The target was the copper chaperone PCu(A)C from the Rhizobium/Agrobacterium group.

Target sequence: MKTFTKLAFLGLFAATGIAFSGAAADEAPVKFGNLEITSAFTKAMLPGQPVGGGYLTVKNNGPADDMLVSVASPAAGTVELHEMAMQGEVMRMRKLDTGIAIPAGKTVELTPGGLHLMFMKVKEPFKQGDKVPVTLTFEKAGKMDITLPVEAAGPGGHAHK

Starting minibinder sequence: SLEELFDLGTLIDYAARELIREQMTEEERKREENAEVTMVVKRDGDRFTVYVKMGDKTYKFKVKALGDGKFTIELVSVKN

Co-folded model of the target and the binder:
């Protein structure tokens, strides 16, 4: 029992606990029923910045459509679902009040410049190396808790080759 | 960069919506709590023209970027 407990902790430590292992850990899938969450992150914020973005990828391996209907976090007053797009030199953004559809067999990406979470009235600016807890509510799968590692501000915070 | 523009866009969206809420009565805030909100940002250098549609109104803002995620924002008109 002690050996397995220590090995399980070391395995978690090796996968998640090394100084830079946070980046490797944010690429591992988090399974929740028929859903898989990958590439979850947020970005470091400037002091006094009251809003931040959140990003993740959801794969629906199940036979039924689902929907991300709401998100909550103790780190913010509210979390909204947003969509952003560029059309030439024009940036368009809208608040999604019904949620984000996750069709059966599909992968939906929440990314900078696309669908994303928007943390409103953030209590403490996110700092690189921190983790932001969120609760995702899916219409069919239910509620799941995840954390978003806080990556560097600016371009390519979560970037990979 | 495009990602820096997106980050600035989220800050502008938040500031614009707070200014709009300041223009509202409490009854209007309750009615518009779940309204669809869209924002369009047109950039010209360090200046931005921003349109926010909320409910049946369109709010026009002028924004000037100051660097380091800072900007000025001014509500210039409201149209039905």
């Amino acid at each position: 029992m002690k050996t397995f407990t220590k090995l399980a902790f070391l395995g978690l430590f090796a996968a998640t606990g090394i100084a830079f292992s946070g980046a490797a850990a944010d690429e591992a899938p988090v399974k929740f029923g028929n859903l898989e969450i990958t590439s979850a992150f947020t970005k470091a914020m400037l002091p006094g910045q009251p809003v931040g973005g959140g990003y993740l990828t959801v794969k629906n391996n199940g036979p039924a459509d689902d929907m991300l209907v709401s998100v909550a976090s103790p780190a913010a007053g509210t979390v909204e679902l947003h969509e952003m797009a560029m059309q030439g030199e024009v940036m368009r953004m809208r608040k999604l009040d019904t949620g984000i559809a996750i069709p059966a067999g599909k992968t939906v990406e929440l990314t900078p410049g696309g669908l994303h979470l928007m943390f409103m009235k953030v209590k403490e600016p996110f700092k690189q190396g921190d983790k932001v807890p969120v609760t995702l509510t899916f219409e069919k799968a239910g509620k799941m808790d995840i954390t978003l590692p806080v990556e560097a501000a600016g371009p390519g915070g979560h970037a990979h080759k | 960069s495009l990602e820096e523009l997106f980050d600035l866009g989220t800050l502008i969206d938040y500031a614009a919506r707070e200014l709009i809420r300041e223009q509202m009565t409490e009854e209007e805030r309750k009615r518009e709590e779940n309204a669809e909100v869209t924002m369009v940002v047109k950039r010209d250098g360090d200046r931005f023209t921003v349109y926010v549609k909320m409910g049946d109104k369109t709010y026009k803002f002028k924004v000037k970027a100051l660097g380091d995620g800072k900007f000025t924002i001014e509500l210039v008109s409201v149209k039905n």

All structures, and the effect of each sequence change, were inferred from computer predictions rather than measured.

## Design 1: position 18

The first mutation put glutamine in place of Glu18, a residue of the binder's first helix that grazed the target's Lys121. Against the starting design, which served as the current lead, predicted binding was weaker. Gln18 made no lasting contact, and the binder's Tyr14 also lost its packing against Lys121. A negative charge may have helped hold that lysine in position. Glu18 was kept.

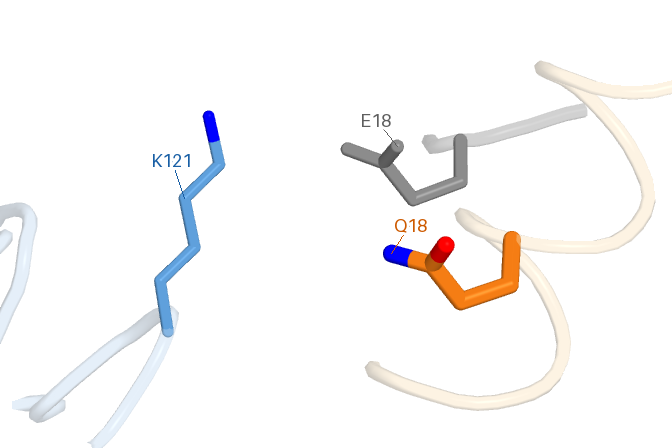
Glutamine in place of Glu18 near Lys121, with the old side chain gray, the new one orange and the target blue. These views use one predicted model apiece and draw its polar contacts as dashes; the discussion ignores those that don't recur across predictions.

## Design 2: positions 17, 39 and 40

Aspartate went in place of Arg17 in the binder's first helix, and tryptophan in place of both Met39 and Val40 in its first strand. Arg17 had formed a salt bridge with the target's Glu80, close to the like charge of Lys95. Met39 had packed against the target's Met93, the two backbones hydrogen bonded, and Val40 had rested on the target's Arg92.

This binder was predicted to bind far more weakly than the current lead and was discarded. It could not be placed reliably on the target. Repulsion from Glu80 or crowding by the large rings could each have contributed.

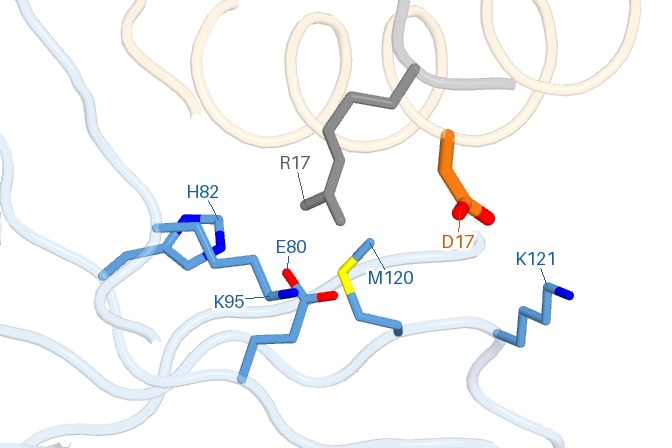
Aspartate in place of Arg17, overlaid on the earlier pose, with the target's Glu80, His82, Lys95, Met120 and Lys121.

## Design 3: position 9

Isoleucine was put in place of Gly9, which lay in the binder's first helix, just within reach of the target's Met91 and Met93. Predicted affinity improved, and this design became the current lead. Ile9 packed against the target's Met84 and Met91. It probably filled space that glycine had left empty, giving the flexible, nonpolar methionines a surface to settle on.

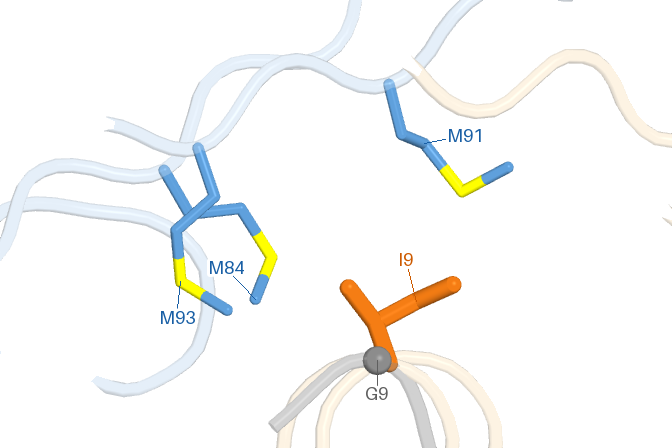
Isoleucine in place of Gly9, with the target's Met84, Met91 and Met93.

## Design 4: position 33

Phenylalanine went in place of Glu33, which made a backbone hydrogen bond from the binder's second helix to the target's Lys95. The mutation seemed not to matter for predicted binding and was not retained. Phe33 made the same bond, suggesting that the contact did not need the glutamate side chain.

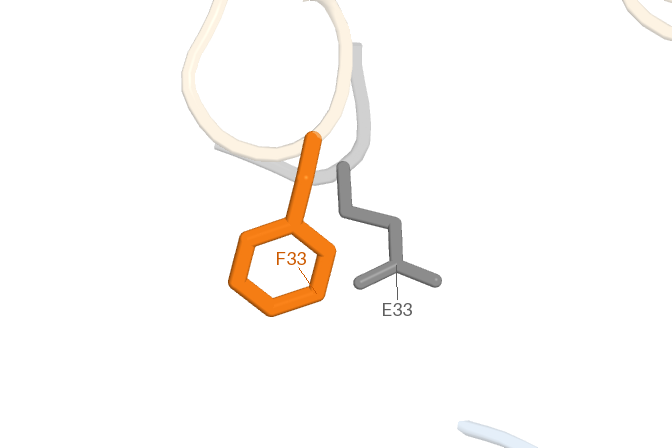
Phenylalanine in place of Glu33, with the old binder overlaid on the new pose and no target residue near enough to draw.

## Design 5: position 11

This design had serine in place of Leu11, a first-helix residue lying against the target's Gln49. By the model's reckoning, it was about as good a binder as the current lead, which stayed unchanged. Ser11 touched the target's Pro50 instead, and the binder's Thr10 picked up the target's Met93. These contacts may have offset the loss of the leucine.

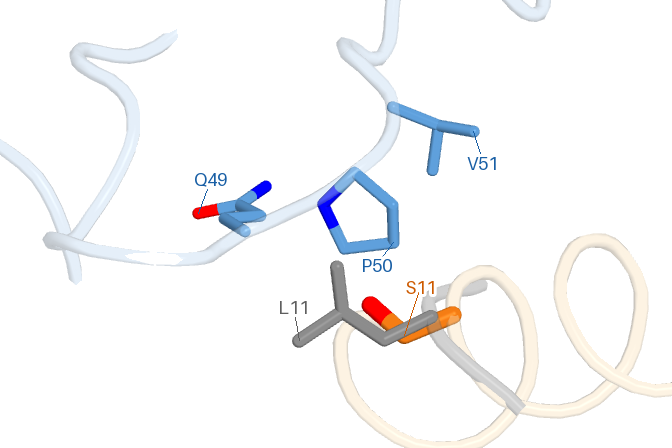
Serine in place of Leu11, with the target's Gln49, Pro50 and Val51.

## Design 6: positions 6, 39 and 56

The binder received tyrosine in place of Phe6, leucine in place of Met39 and glycine in place of Asp56. From the first helix, Phe6 had packed against the target's Met84, Met86, Pro112 and Gly113. Met39 had paired with the target's Met93, while Asp56, in a loop, had no regular partner on the target.

Compared with the current lead, modelled binding was weaker, and the mutations were dropped. Tyr6 traded Met86 for the target's Met91, Leu39 kept the methionine's contacts, and Gly56 stayed clear of the target. Such small differences did not identify a cause.

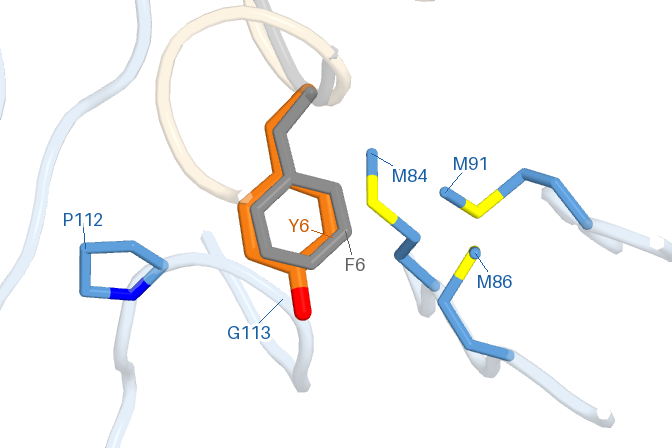
Tyrosine in place of Phe6, with the old binder overlaid on the new pose, beside the target's Met84, Met86, Met91, Pro112 and Gly113.

## Design 7: positions 17, 21 and 39

Serine went in place of Arg17, aspartate in place of Arg21 and tyrosine in place of Met39. The binder's Arg17 had bridged to the target's Glu80, its Arg21 had sat near the like-charged Lys121, and its Met39 had lain against Met93.

This binder was expected to bind much more weakly than the current lead and was set aside. No dependable pose emerged. Like design 2, it had removed Arg17 and put an aromatic ring at position 39, so both changes were suspect.

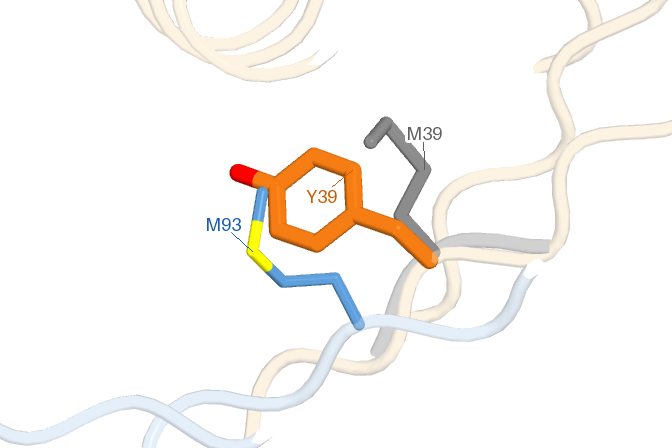
Tyrosine in place of Met39, overlaid on the earlier pose, with the target's Met93.

## Design 8: positions 6, 14 and 39

Tyrosine in place of Phe6 and leucine in place of Met39 were tried again, now with aspartate in place of Tyr14. That first-helix tyrosine had spanned the target's Pro50, Val51, Met120 and Lys121.

Predicted affinity fell sharply, and the current lead stood. Asp14 reached only Val51, Tyr6 lost the target's Met86, and Leu39 preserved its contacts. A short, charged side chain was probably a poor cover for this largely nonpolar patch. The milder loss in design 6 supported that reading, although that design also differed at position 56.

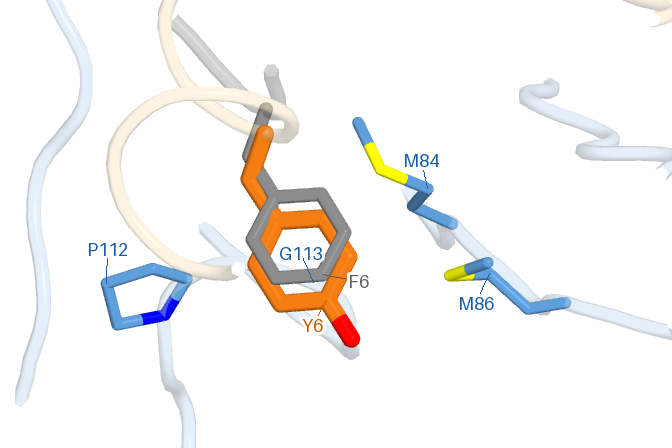
Tyrosine in place of Phe6, with the target's Met84, Met86, Pro112 and Gly113.

## Design 9: positions 3, 6 and 68

Here tyrosine in place of Phe6 was combined with aspartate in place of Glu3 and threonine in place of Asp68. Glu3, early in the binder's first helix, had formed a salt bridge with the target's Lys43, and the loop residue Asp68 had brushed the target's Leu46.

Together the mutations seemed to help predicted binding, and all three passed into the current lead. Tyr6 kept the phenylalanine's partners, Thr68 still brushed Leu46, and Asp3 only skimmed the target's Lys43, Pro112, Gly154 and Pro155. The contacts did not explain the gain, but tyrosine at position 6 was evidently compatible with a better design.

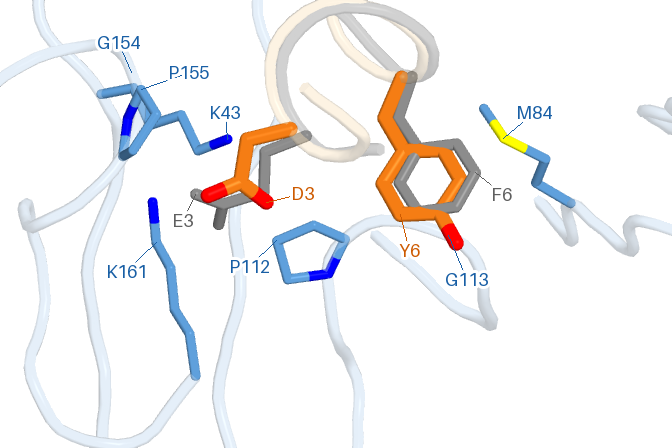
Tyrosine in place of Phe6 and aspartate in place of Glu3, with target residues including Lys43, Met84, Pro112, Gly113 and Pro155.

## Design 10: position 41

Alanine was put in place of Val41, a first-strand residue that met the target's Met91 through both packing and backbone hydrogen bonding. The model rated this design a stronger binder, and it became the current lead.

Ala41 kept the backbone bond but gave up the packing, and the binder's Asp13 lost touch with the target's Met118. Meanwhile, the binder's Arg43 packed against the target's Glu89 and regained a salt bridge to it seen in the starting design. The smaller side chain may have let this end of the strand settle closer.

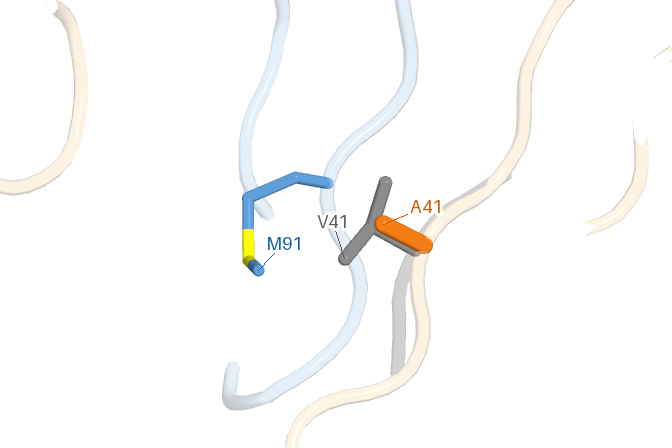
Alanine in place of Val41, with the target's Met91.

## Design 11: positions 33, 36 and 39

The binder received arginine in place of Glu33 and proline in place of both Glu36 and Met39. Glu33 and Met39 had made backbone hydrogen bonds with the target's Lys95 and Met93, respectively, and the loop residue Glu36 had lain near the target's similarly charged Asp97.

Relative to the current lead, predicted binding was far weaker, with no trustworthy pose, and nothing was carried forward. Proline has no backbone amide hydrogen to donate, so Pro39 plausibly disrupted the strand pairing, though its effect was not isolated.

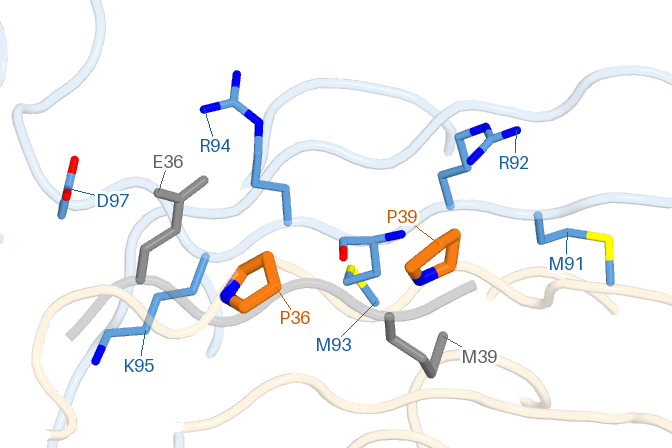
Proline in place of Met39 and Glu36, overlaid on the earlier pose, with the target's Met91 through Lys95 and Asp97.

## Design 12: position 4

Phenylalanine went in place of Glu4, which made glancing contact from the binder's first helix with the target's Pro155. This binder was predicted to bind about as strongly as the current lead and was not adopted. The pose shifted and the binder's Tyr6 gained packing against the target's Met86, but Phe4 merely grazed the target's Gly154. The ring apparently found little surface to bury.

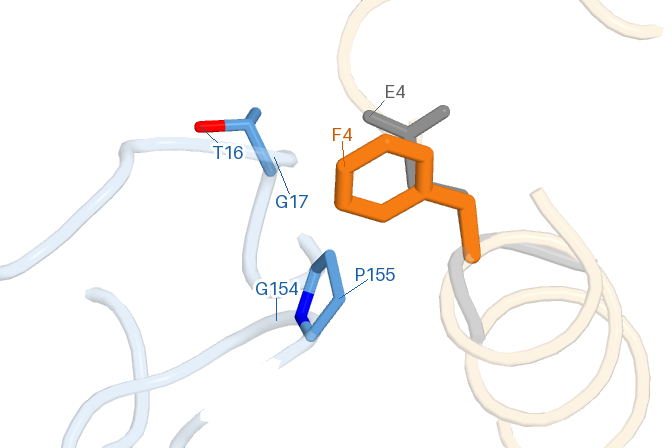
Phenylalanine in place of Glu4, with the old binder overlaid on the new pose, beside the target's Thr16, Gly17, Gly154 and Pro155.

## Design 13: position 48

Leucine was put in place of Phe48, a residue of the binder's second strand with no persistent target contact. Computed affinity was greatly reduced, so the phenylalanine stayed. Leu48 did not engage the target either, yet the binder's Leu2 and Tyr14 lost their packing against the target's Met86 and Lys121, and its Asp7 lost a salt bridge to the target's Lys43. Since all of these lay in the first helix, Phe48 may have braced that helix from within the fold.

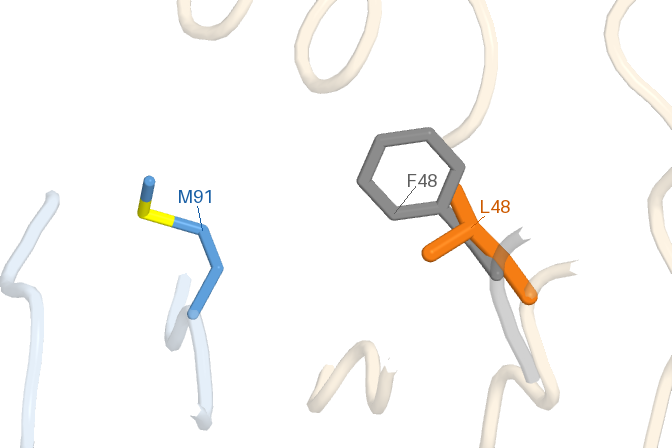
Leucine in place of Phe48, with the target's Met91.

## Design 14: position 21

This design had glutamate in place of Arg21, a first-helix residue that by now made no consistent target contact. The mutation appeared to make little difference to predicted binding, and Arg21 remained. Glu21 did form a salt bridge with the target's Lys121. It may have added little because the binder's Glu18 already paired with that lysine.

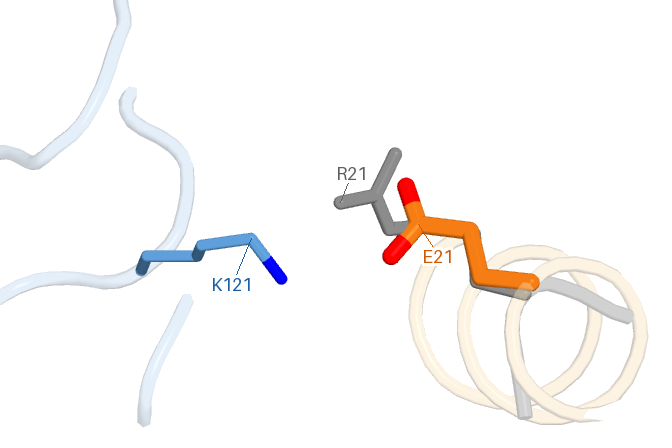
Glutamate in place of Arg21, with the target's Lys121.

## Design 15: positions 17, 33 and 37

Methionine went in place of Arg17, aspartate in place of Glu33 and threonine in place of Val37. Arg17 had bridged to the target's Glu80. Glu33 and the first-strand Val37 had both made backbone hydrogen bonds with the target's Lys95, against which Val37 also packed.

In the model's estimation, this was a far weaker binder than the current lead, and it was abandoned. Met17 found no stable partner, Asp33 only brushed Lys95, and Thr37 kept its backbone bond without the packing. The binder's Glu18 also lost its bridge to the target's Lys121. These losses probably outweighed a new contact between the binder's Leu5 and the target's Met86.

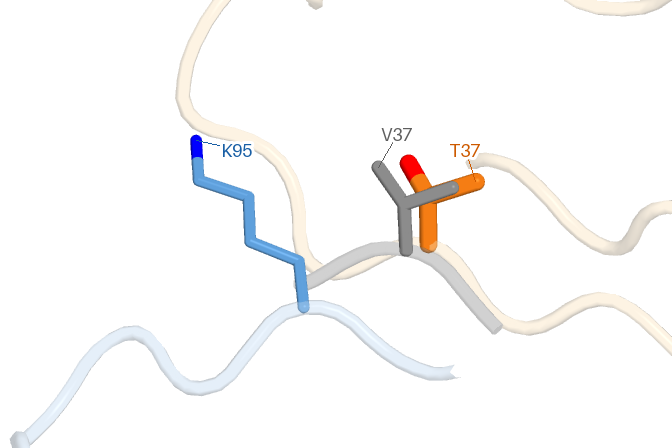
Threonine in place of Val37, with the target's Lys95.

## Design 16: position 42

Tyrosine was put in place of Lys42, a first-strand residue lightly touching the target's Glu89 and Val90. Against the current lead, predicted binding was roughly equivalent, and Lys42 was kept. Tyr42 packed against Val90, and the binder's Leu5 and Tyr6 both reached the target's Met86. Why the extra packing brought no clear benefit was not apparent.

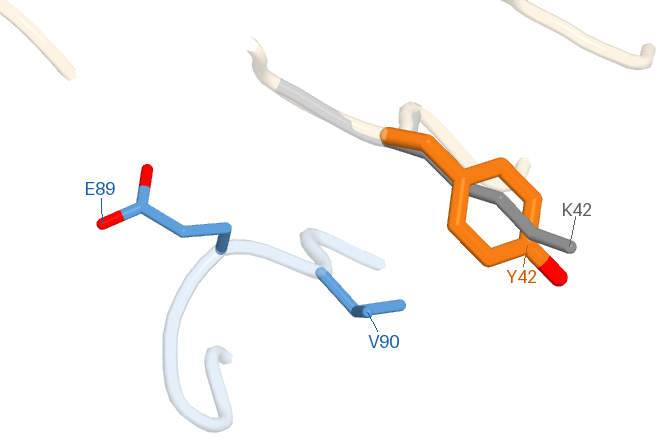
Tyrosine in place of Lys42, with the target's Glu89 and Val90.

## The resulting binder

Design 10 was the best overall, with a confidently modelled interface and far stronger predicted binding than the starting design. It carried Asp3, Tyr6, Ile9, Ala41 and Thr68.

Final sequence: SLDELYDLITLIDYAARELIREQMTEEERKREENAEVTMVAKRDGDRFTVYVKMGDKTYKFKVKALGTGKFTIELVSVKN

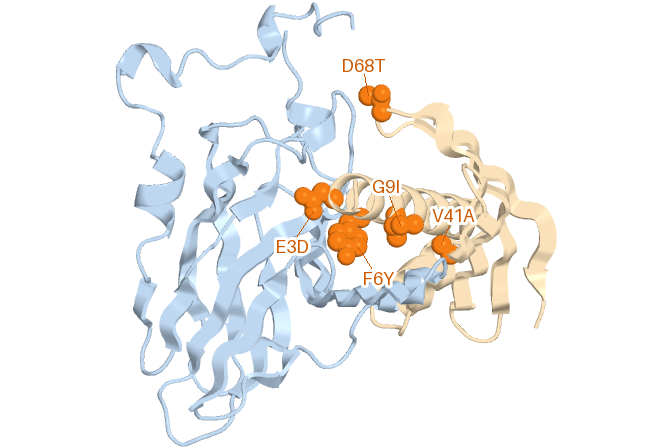
The final complex, with the target pale blue, the binder pale orange and the side chains changed from the start as orange spheres.

## What the predictions favored

The predictions favored a binder helix presenting nonpolar surface to the target's methionines and their neighbors. This meant an aromatic ring at position 6 against Met84, Pro112 and Gly113, isoleucine at 9 against Met84 and Met91, and tyrosine at 14 across Pro50, Val51, Met120 and Lys121. Complementary charges flanked this packing, with the binder's Asp7, Arg17 and Glu18 meeting the target's Lys43, Glu80 and Lys121, respectively. Every design lacking Arg17 fared much worse, although each carried other mutations too.

They also favored a strand whose backbone at positions 37, 39, 41 and 43 paired with the target's Lys95, Met93, Met91 and Glu89. Alanine was preferred to valine at 41, and arginine at 43 supplied a salt bridge. Every replacement of Met39 came in a poorer design, though none was tested alone.

The predictions argued against neutralizing Glu18 or shrinking Phe48 and, less directly, against aspartate at 14 and proline or bulky rings in the middle of the pairing strand. The single mutations tried at binder positions 4, 11, 21, 33 and 42 left predicted binding about the same, even when they added contacts.